# Editing a minibinder against a phage portal protein

The target is a phage portal protein from Bacillales.

Target sequence: MITLRDIRIAINRQLAKTGIEINSGDIEEGFKRPSFFVQLDNVNRSGDESQVQRSLTVRIYYFPKDRYEYAIEVLDMQEKLEDIFDLKLRIKDRYINVDEYISLVNDGVLNVSFDIEFYDGRDIEWAADKEKEFIDEHPIEKMEELDFEKE

Starting binder: SRLTIRLAGPDNTVEITLEREPNGDVVIEGVDRRRNAAGELVEIARKTVTLPAGEARAPSLLSVVRHLAQRYTEVPPDFLRRIDREVRAFAAQ

The predicted pose of the binder on its target:
């Protein structure tokens, strides 16, 4: 089972590639510059008795080194974060899709957010030994046709 | 309103239905079928997810749909872009 702590550890590992400090959450003295601050938001849990779907929004705030002249620095960091969080994030022993990646600057702070979603519970128990057997016996087929119906 | 998404390959199909309830909740159902040795498409998985009205927005709908579409099959990037467009249109209604 993937926990919020597992998600936070995965995000911290990726951000460590930048060499930039991550604030630990105590902000009484203000944030150092440059630095990151990470929040997990919109935590949602749904599904039925046999399967649990979980989703949340990862929010990453980047406080530029220069408080007032940050335009190029922010663009550089924006591109770096896009590379670091490209398509999938490894969380524990799983690769989770990175969806709805959005970045914007608000009051001199770079705001990055993306969504993650995964299924937990019975599917995970199925995945340990059965996924290996299933993949070996049932090669993953590439879909060739797509159709929509609207009502 | 209702949106049905159908994906097909030689041996697998995926059908995903999004239906908005009168109260604004969205019910999303994914059905995976695989061809057996006799050549018949047999249901191998079915999942239903209900998102409450306040949480049935494009990011959540997209995440559920993408997950259901890719459990057992590979979906080409072009197909994912088209699916994203239709789900966003559904969410905007």
């Amino acid at each position: 089972m993937i926990t919020l702590r597992d998600i936070r550890i995965a995000i911290n590992r990726q951000l460590a590639k930048t060499g930039i400090e991550i604030n630990s959450g105590d902000i009484e003295e203000g944030f150092k510059r440059p630095s990151f601050f990470v929040q997990l938001d919109n935590v949602n849990r749904s599904g039925d008795e046999s399967q649990v779907q979980r989703s949340l929004t990862v929010r990453i705030y980047y406080f530029p080194k220069d408080r007032y002249e940050y335009a190029i620095e922010v663009l550089d960091m924006q591109e770096k974060l896009e590379d670091i969080f490209d398509l999938k994030l490894r969380i524990k022993d799983r690769y989770i899709n990175v969806d709805e990646y959005i970045s914007l600057v608000n009051d001199g702070v770079l705001n990055v957010s993306f969504d993650i979603e995964f299924y937990d519970g019975r599917d995970i128990e199925w995945a340990a030994d059965k996924e290996k057997e299933f993949i070996d016996e049932h090669p993953i087929e590439k879909m060739e046709e797509l159709d929509f119906e609207k009502e | 309103s209702r949106l049905t998404i159908r994906l097909a390959g030689p041996d697998n199909t995926v059908e995903i239905t999004l239906e908005r309830e009168p109260n604004g909740d969205v019910v999303i159902e994914g059905v995976d079928r695989r061809r057996n040795a006799a050549g018949e498409l047999v249901e191998i998985a079915r999942k239903t997810v209900t998102l409450p009205a306040g949480e049935a927005r494009a990011p959540s709908l997209l995440s559920v749909v993408r997950h259901l579409a890719q459990r057992y099959t590979e979906v080409p990037p072009d197909f994912l872009r088209r699916i994203d467009r239709e789900v966003r249109a559904f969410a905007a209604q």

All structures and outcomes below are a model's predictions, plausible but never measured.

## Candidate 1

Does I5M+R6M+F79I+R88Y raise affinity? Binder I5 touches target F148, R6 pairs with target D147's backbone and salt-bridges E149, and F79 rests on target E144, E145 and L146. Binder R88 has no steady partner.

Result: No, predicted affinity falls. No reliable pose emerges, so the cause is uncertain, though losing the salt bridge or aromatic ring may matter.

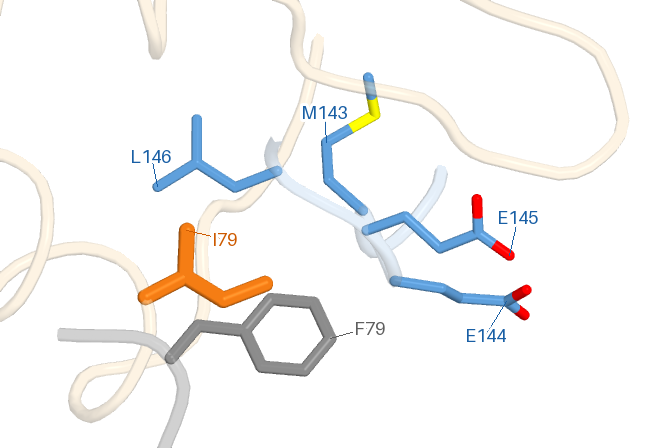
F79I beside target M143 to L146, with the old side chain gray, the new orange and target residues blue. The close-ups each come from a single predicted structure, whose polar contacts are dashed; the discussion ignores those that don't recur across predictions.

## Candidate 2

Is the interaction likely to be reinforced by T13F+H67I? Binder T13 grazes target M143, and binder H67 makes no lasting contact.

Result: No, likely left much as is. Neither hydrophobic replacement finds a new partner, which may explain why. The pose shifts, bringing binder N12 against target E141 and parting binder Y72 from target F134.

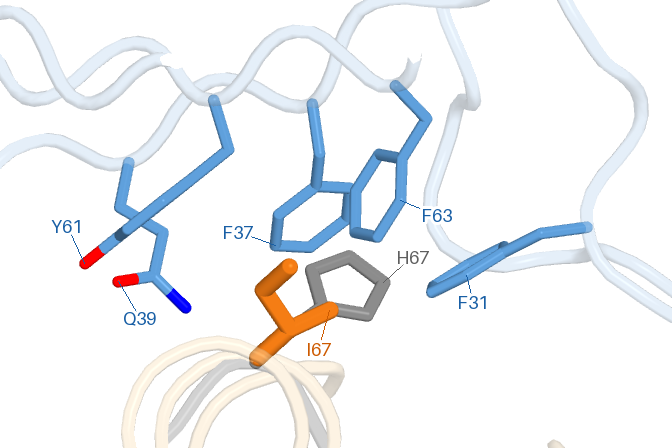
H67I near target F37, Q39 and Y61, with the old binder overlaid on the new pose.

## Candidate 3

Is L51T+T73I harmful or helpful? Binder L51 has no regular partner, while T73 leans on target M143.

Result: Neither, the model suggests. Binder I73 still meets target M143, so either branched side chain seems acceptable there. A shifted pose brings binder I44 onto target F134.

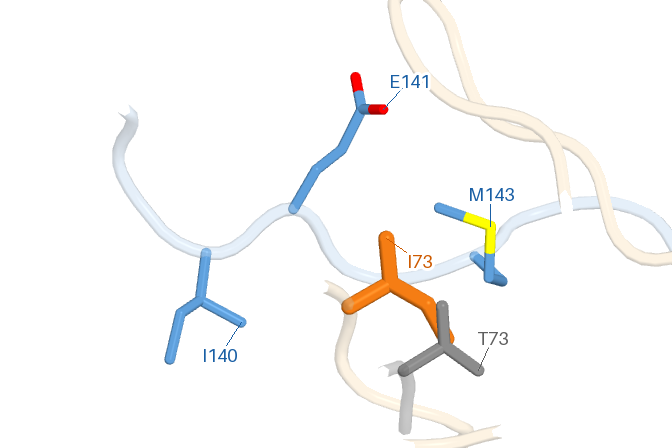
T73I beside target I140, E141 and M143.

## Candidate 4

Could S1R+A8K cost the binder some grip? Binder S1 brushes target E151, and A8 pairs with the backbone of target E144 and E145.

Result: No, the predicted grip stays about the same. In a shifted pose, R1 adds backbone pairing with target E151. Binder K8 keeps alanine's bonds, probably because they involve no side chain.

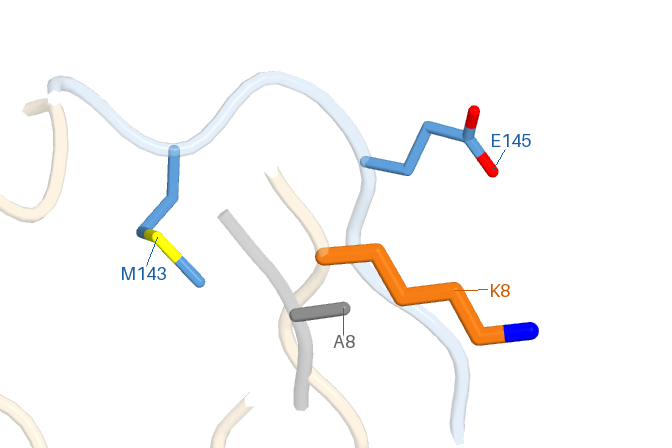
A8K beside target M143 and E145.

## Candidate 5

Hypothetically, would N12S+R57N+H67D+R88A make binding worse or better? Of these binder residues, only N12 is steadily engaged, hydrogen-bonding to target E141.

Result: Neither, by prediction. Serine keeps those bonds and seems an adequate substitute. The pose moves and binder N57 reaches target Y95, without evident benefit.

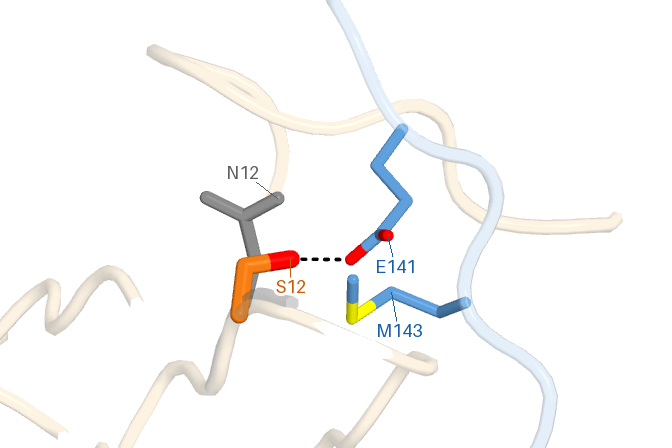
N12S beside target E141 and M143, with the old binder overlaid on the new pose.

## Candidate 6

Does P10A+K47H+P59L+S63T raise affinity? Binder P10 lies against target E141 and E144, and K47 skims target S50. Binder P59 and S63 lack steady contacts.

Result: No, computed affinity is essentially unchanged. As the pose shifts, A10 trades proline's packing for a backbone hydrogen bond to target E141, perhaps an even exchange. The other replacements find no partners.

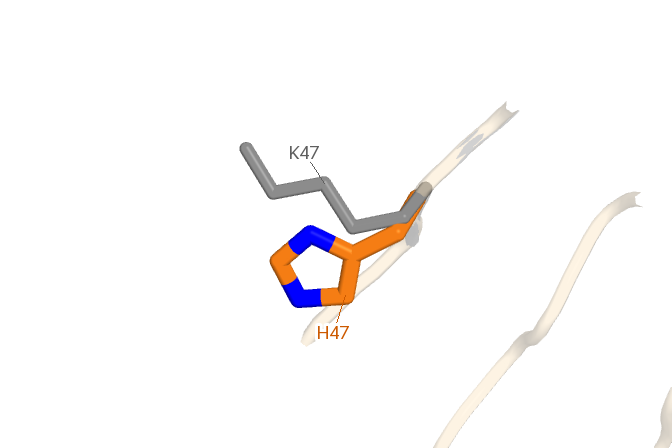
K47H, with the old binder overlaid on the new pose and no target residue near enough to draw.

## Candidate 7

Is the interaction likely to be reinforced by R6Q+L7D+E74H+E86R? Binder R6 and E86 salt-bridge target E149 and K150, respectively. Binder L7 nestles against target M143 and L146, and E74 pairs with the backbone of target E141 and M143.

Result: No, likely undermined, and the starting binder remains the best design so far. The model cannot place this candidate confidently. Charge in a hydrophobic patch and broken salt bridges are plausible causes.

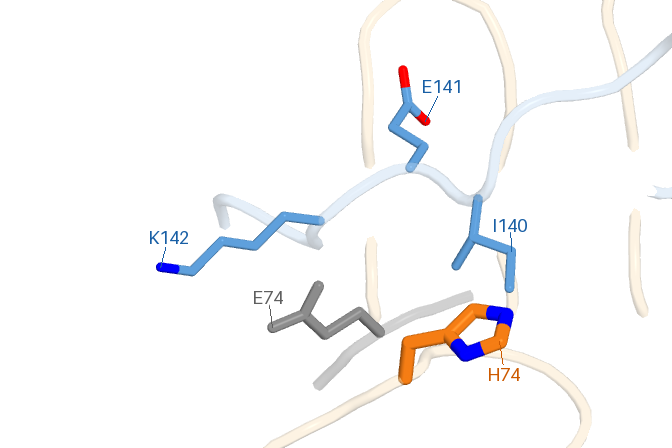
E74H beside target I140, E141 and K142, with the candidate overlaid on the earlier pose.

## Candidate 8

Is P59R+E74Y harmful or helpful? Binder P59 has no stable contact, while E74 touches target K142 alongside its backbone pairing.

Result: Helpful, by a large predicted margin, and this becomes the best design so far. In a shifted pose, Y74 keeps the old contacts, meets target L87 and N97, and hydrogen-bonds to D99. Binder R59 touches target D120, though near the like-charged target R45, and binder E55 salt-bridges target R122. Tyrosine's ring and hydroxyl plausibly link separate stretches of the target, but neither edit is tested alone.

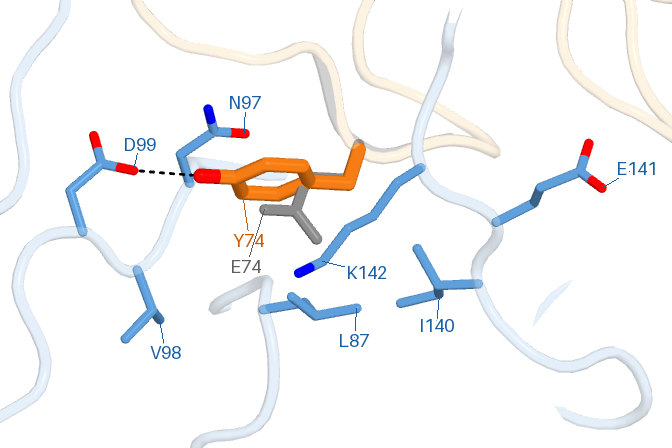
E74Y among target L87, N97, D99 and K142, with the old binder overlaid on the new pose.

## Candidate 9

Could L3N+S63I+Q70W+Y74L cost the binder some grip? Binder L3 grazes target F148 to K150, S63 hydrogen-bonds to target R94, and Q70 to target K88 and N97. Binder Y74 spans target L87, N97, D99 and K142.

Result: Yes, the modelled grip loosens greatly, leaving no dependable pose. Replacing polar groups at binder positions 63, 70 and 74 with hydrophobic ones may be responsible.

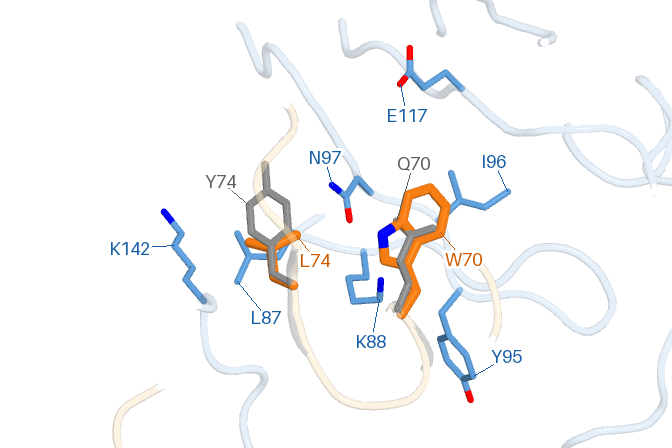
Y74L+Q70W near target K88, N97 and K142, with the candidate overlaid on the earlier pose.

## Candidate 10

Hypothetically, would Q70S+R88Q make binding worse or better? Binder Q70 hydrogen-bonds to target K88 and N97, and binder R88 to target Q51 and Y119.

Result: Worse, by prediction. S70 bonds to target K88 but misses N97, while Q88 keeps only a bond to target Q51. Binder S63 also releases target R94. The shorter side chains probably lack reach.

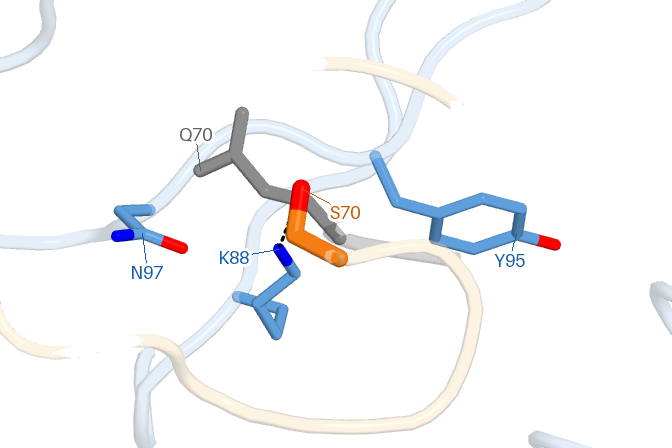
Q70S beside target K88, Y95 and N97.

## Candidate 11

Does D11N+N12S+K47G+S63G raise affinity? Binder D11 and N12 hydrogen-bond to target E141, with D11 bringing a like charge close. Binder K47 rests on target W126, and S63 bonds to target R94.

Result: Yes, predicted affinity improves greatly, making this the best design so far. N11 and S12 both bond to target E141, without the repulsion. The glycines make only glancing contact, but binder R46 now pairs with target A127's backbone and I44 meets target K130 and E131. Contacts with target H138 and R122 are lost. Charge relief and a closer fit may both contribute.

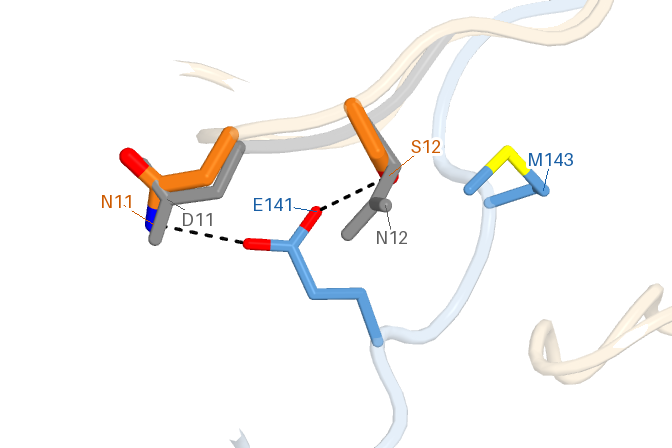
D11N+N12S beside target E141 and M143, with the old binder overlaid on the new pose.

## Candidate 12

Is the interaction likely to be reinforced by I44W+H67W+P77K+E86Y? Binder I44 covers target K130, E131, F134 and I135. Binder H67 sits among target R94, D120 and I124, bonding to G121's backbone. P77 touches target N97, and E86 salt-bridges target K150.

Result: No, it is predicted to be severely undermined. W44 retains only target F134, and W67 reaches target D93 and W126 but loses G121. K77 moves to target D99, and Y86 forfeits the salt bridge. The tryptophans may be too bulky.

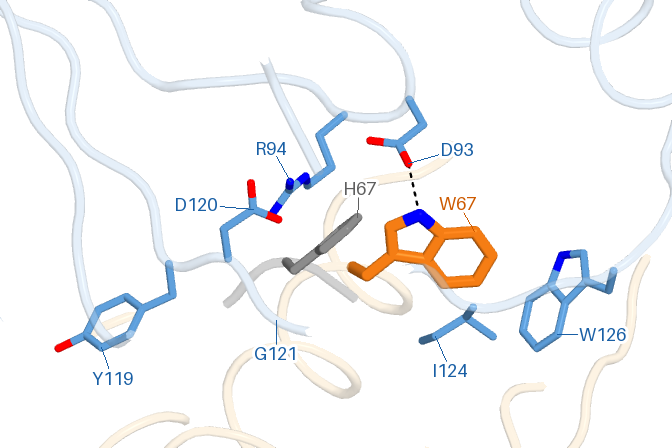
H67W among target D93, R94, G121, I124 and W126.

## Candidate 13

Is H67R+Y74N harmful or helpful? Binder H67 bonds to target G121. Binder Y74 now lies against target K88, Y95 and K142 and hydrogen-bonds to N97.

Result: Very harmful, the model suggests. R67 puts positive charge beside target R94, and N74 keeps its backbone pairing but loses target Y95 and N97. Repulsion, the missing ring or both could explain the drop.

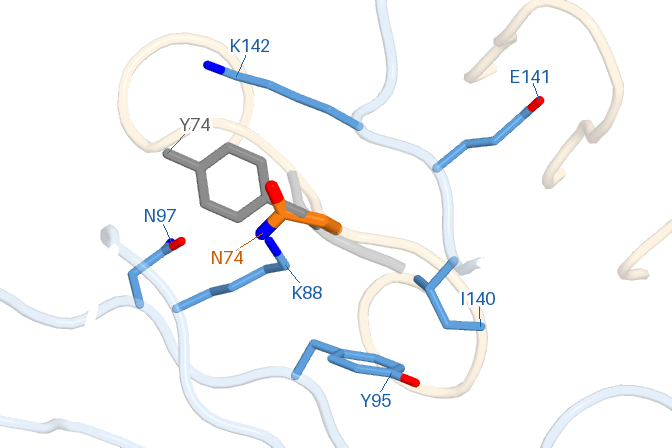
Y74N among target K88, Y95, N97 and K142.

## Candidate 14

Could R6H+R46W+V75A+E86A cost the binder some grip? Binder R6 salt-bridges target D147 and E149, as E86 does target K150. The backbones of binder R46 and V75 bond to target A127 and N97, respectively.

Result: Yes, the predicted grip loosens sharply. All those links disappear, although H6 still pairs with target D147's backbone and A86 touches target F148. The losses probably add up.

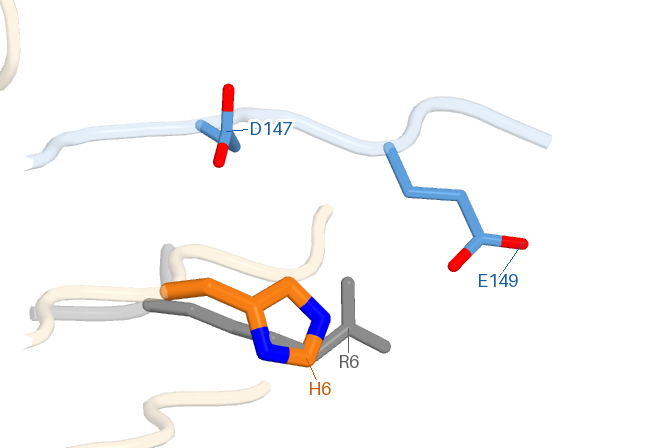
R6H beside target D147 and E149.

## Candidate 15

Hypothetically, would I5V+A45L+H67Y+V75A make binding worse or better? Binder I5 touches target F148, and A45 touches target A128. H67 bonds to target G121, and V75 to target N97.

Result: Much worse, by prediction. Binder V5 and A75 keep their contacts, so suspicion falls on the others. L45 only skims target W126 and A128, while Y67 gains target D93 and W126 but gives up D120 and G121.

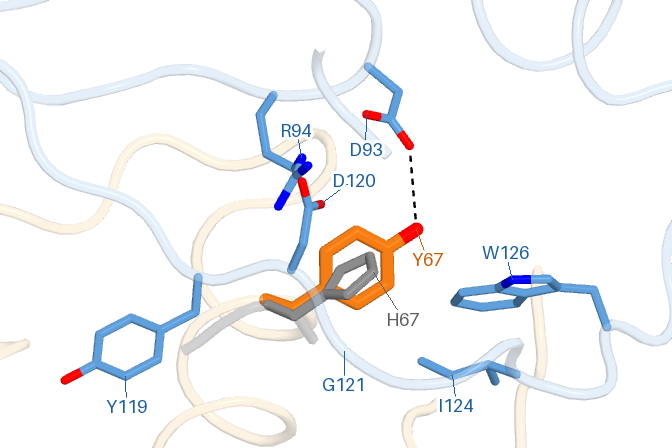
H67Y among target D93, R94, D120, G121 and W126.

## Candidate 16

Does R2K+E43L+P76I+R82Y raise affinity? Binder R2 pairs with target E151, and E43 brushes target K130. P76 rests on target K142 and M143, and R82 on target L146 and F148.

Result: No, computed affinity drops. Binder K2 and Y82 keep their partners, L43 grazes target A128, and I76 loses target M143. Binder Y72 also loses backbone pairing with target D93, so proline may help shape this loop.

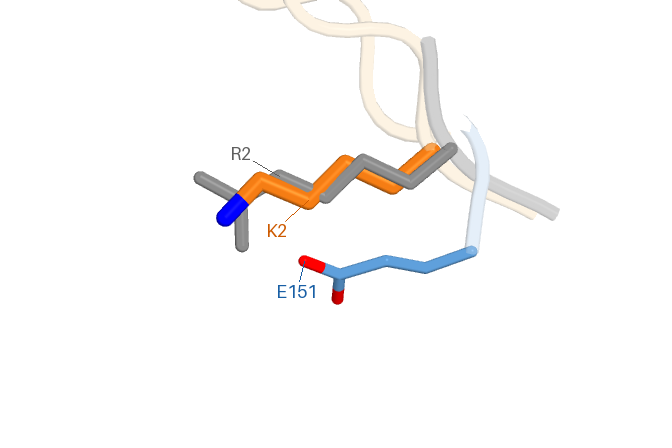
R2K beside target E151.

## Candidate 17

Is the interaction likely to be reinforced by H67Y+R71K? Binder H67 touches target D120 and bonds to G121. Binder R71 salt-bridges target D93 and E131 while lying on W126.

Result: No, it is expected to be badly undermined. Y67 again loses target D120 and G121, and K71 keeps only target W126. Lysine preserves the charge but may lack the reach of arginine's forked tip.

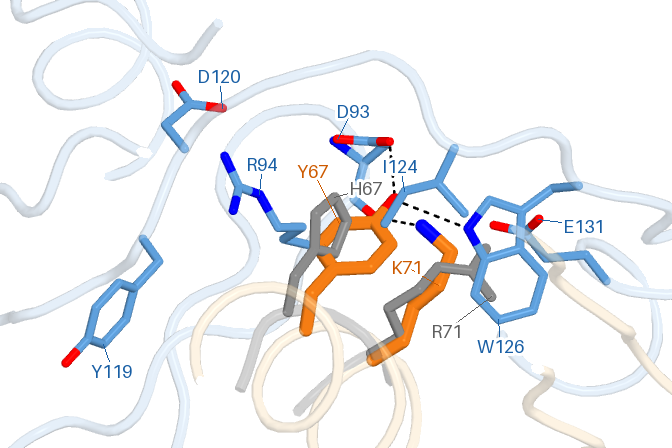
H67Y+R71K among target D93, R94, D120, W126 and E131.

## Candidate 18

Is R59F+S60Y+Q70N+Y72H harmful or helpful? Binder R59 salt-bridges target D48, to which binder S60 hydrogen-bonds. Q70 pairs with target Y95's backbone, and Y72 contacts target R90, D93, E131, I135 and I140.

Result: Neither, the model suggests, so these edits are not kept. F59 settles against target G47, Q51, V52 and Y119, and Y60 against target D48, Q51 and R122. N70 bonds to target K88 and N97, while H72 retains only target E131 and I135. New packing may offset the losses.

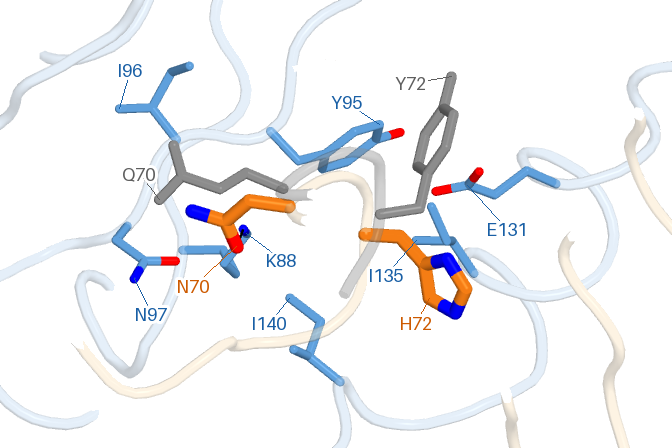
Q70N+Y72H near target K88, N97, E131 and I135.

## What this target wants

The best design overall is candidate 11, carrying D11N+N12S+K47G+P59R+S63G+E74Y. It is predicted to bind far better than the starting binder, with a confidently modelled interface.

Final sequence: SRLTIRLAGPNSTVEITLEREPNGDVVIEGVDRRRNAAGELVEIARGTVTLPAGEARARSLLGVVRHLAQRYTYVPPDFLRRIDREVRAFAAQ

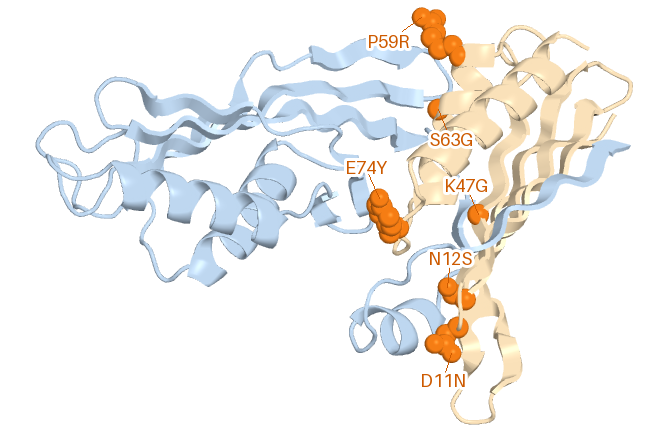
The final complex, with the target pale blue, the binder pale orange and side chains that differ from the start as orange spheres.

The predictions favor backbone pairing between binder positions 2 to 8 and the target strand from E144 to E151. Hydrophobic binder residues I5, L7, F79 and I83 cover target M143, L146 and F148, flanked by salt bridges from a positive binder residue at 6 and a negative one at 86. Neutral hydrogen-bond donors at binder positions 11 and 12 suit target E141.

Elsewhere on the binder, they favor tyrosine at 74 to span target Y95, N97 and K142, histidine at 67 to reach target G121, and arginine at 71 between target D93 and E131. Isoleucine at 44, proline at 76 and small residues at 45, 47 and 63 accompany the best fit, while 59 and 60 appear to tolerate aromatics.

They argue against charge at binder position 7, an acid at 11, extra bulk at 44 to 46, a smaller side chain at 74, and larger ones at 67 once it engages the target. Because every candidate combines edits, each of these preferences remains an inference.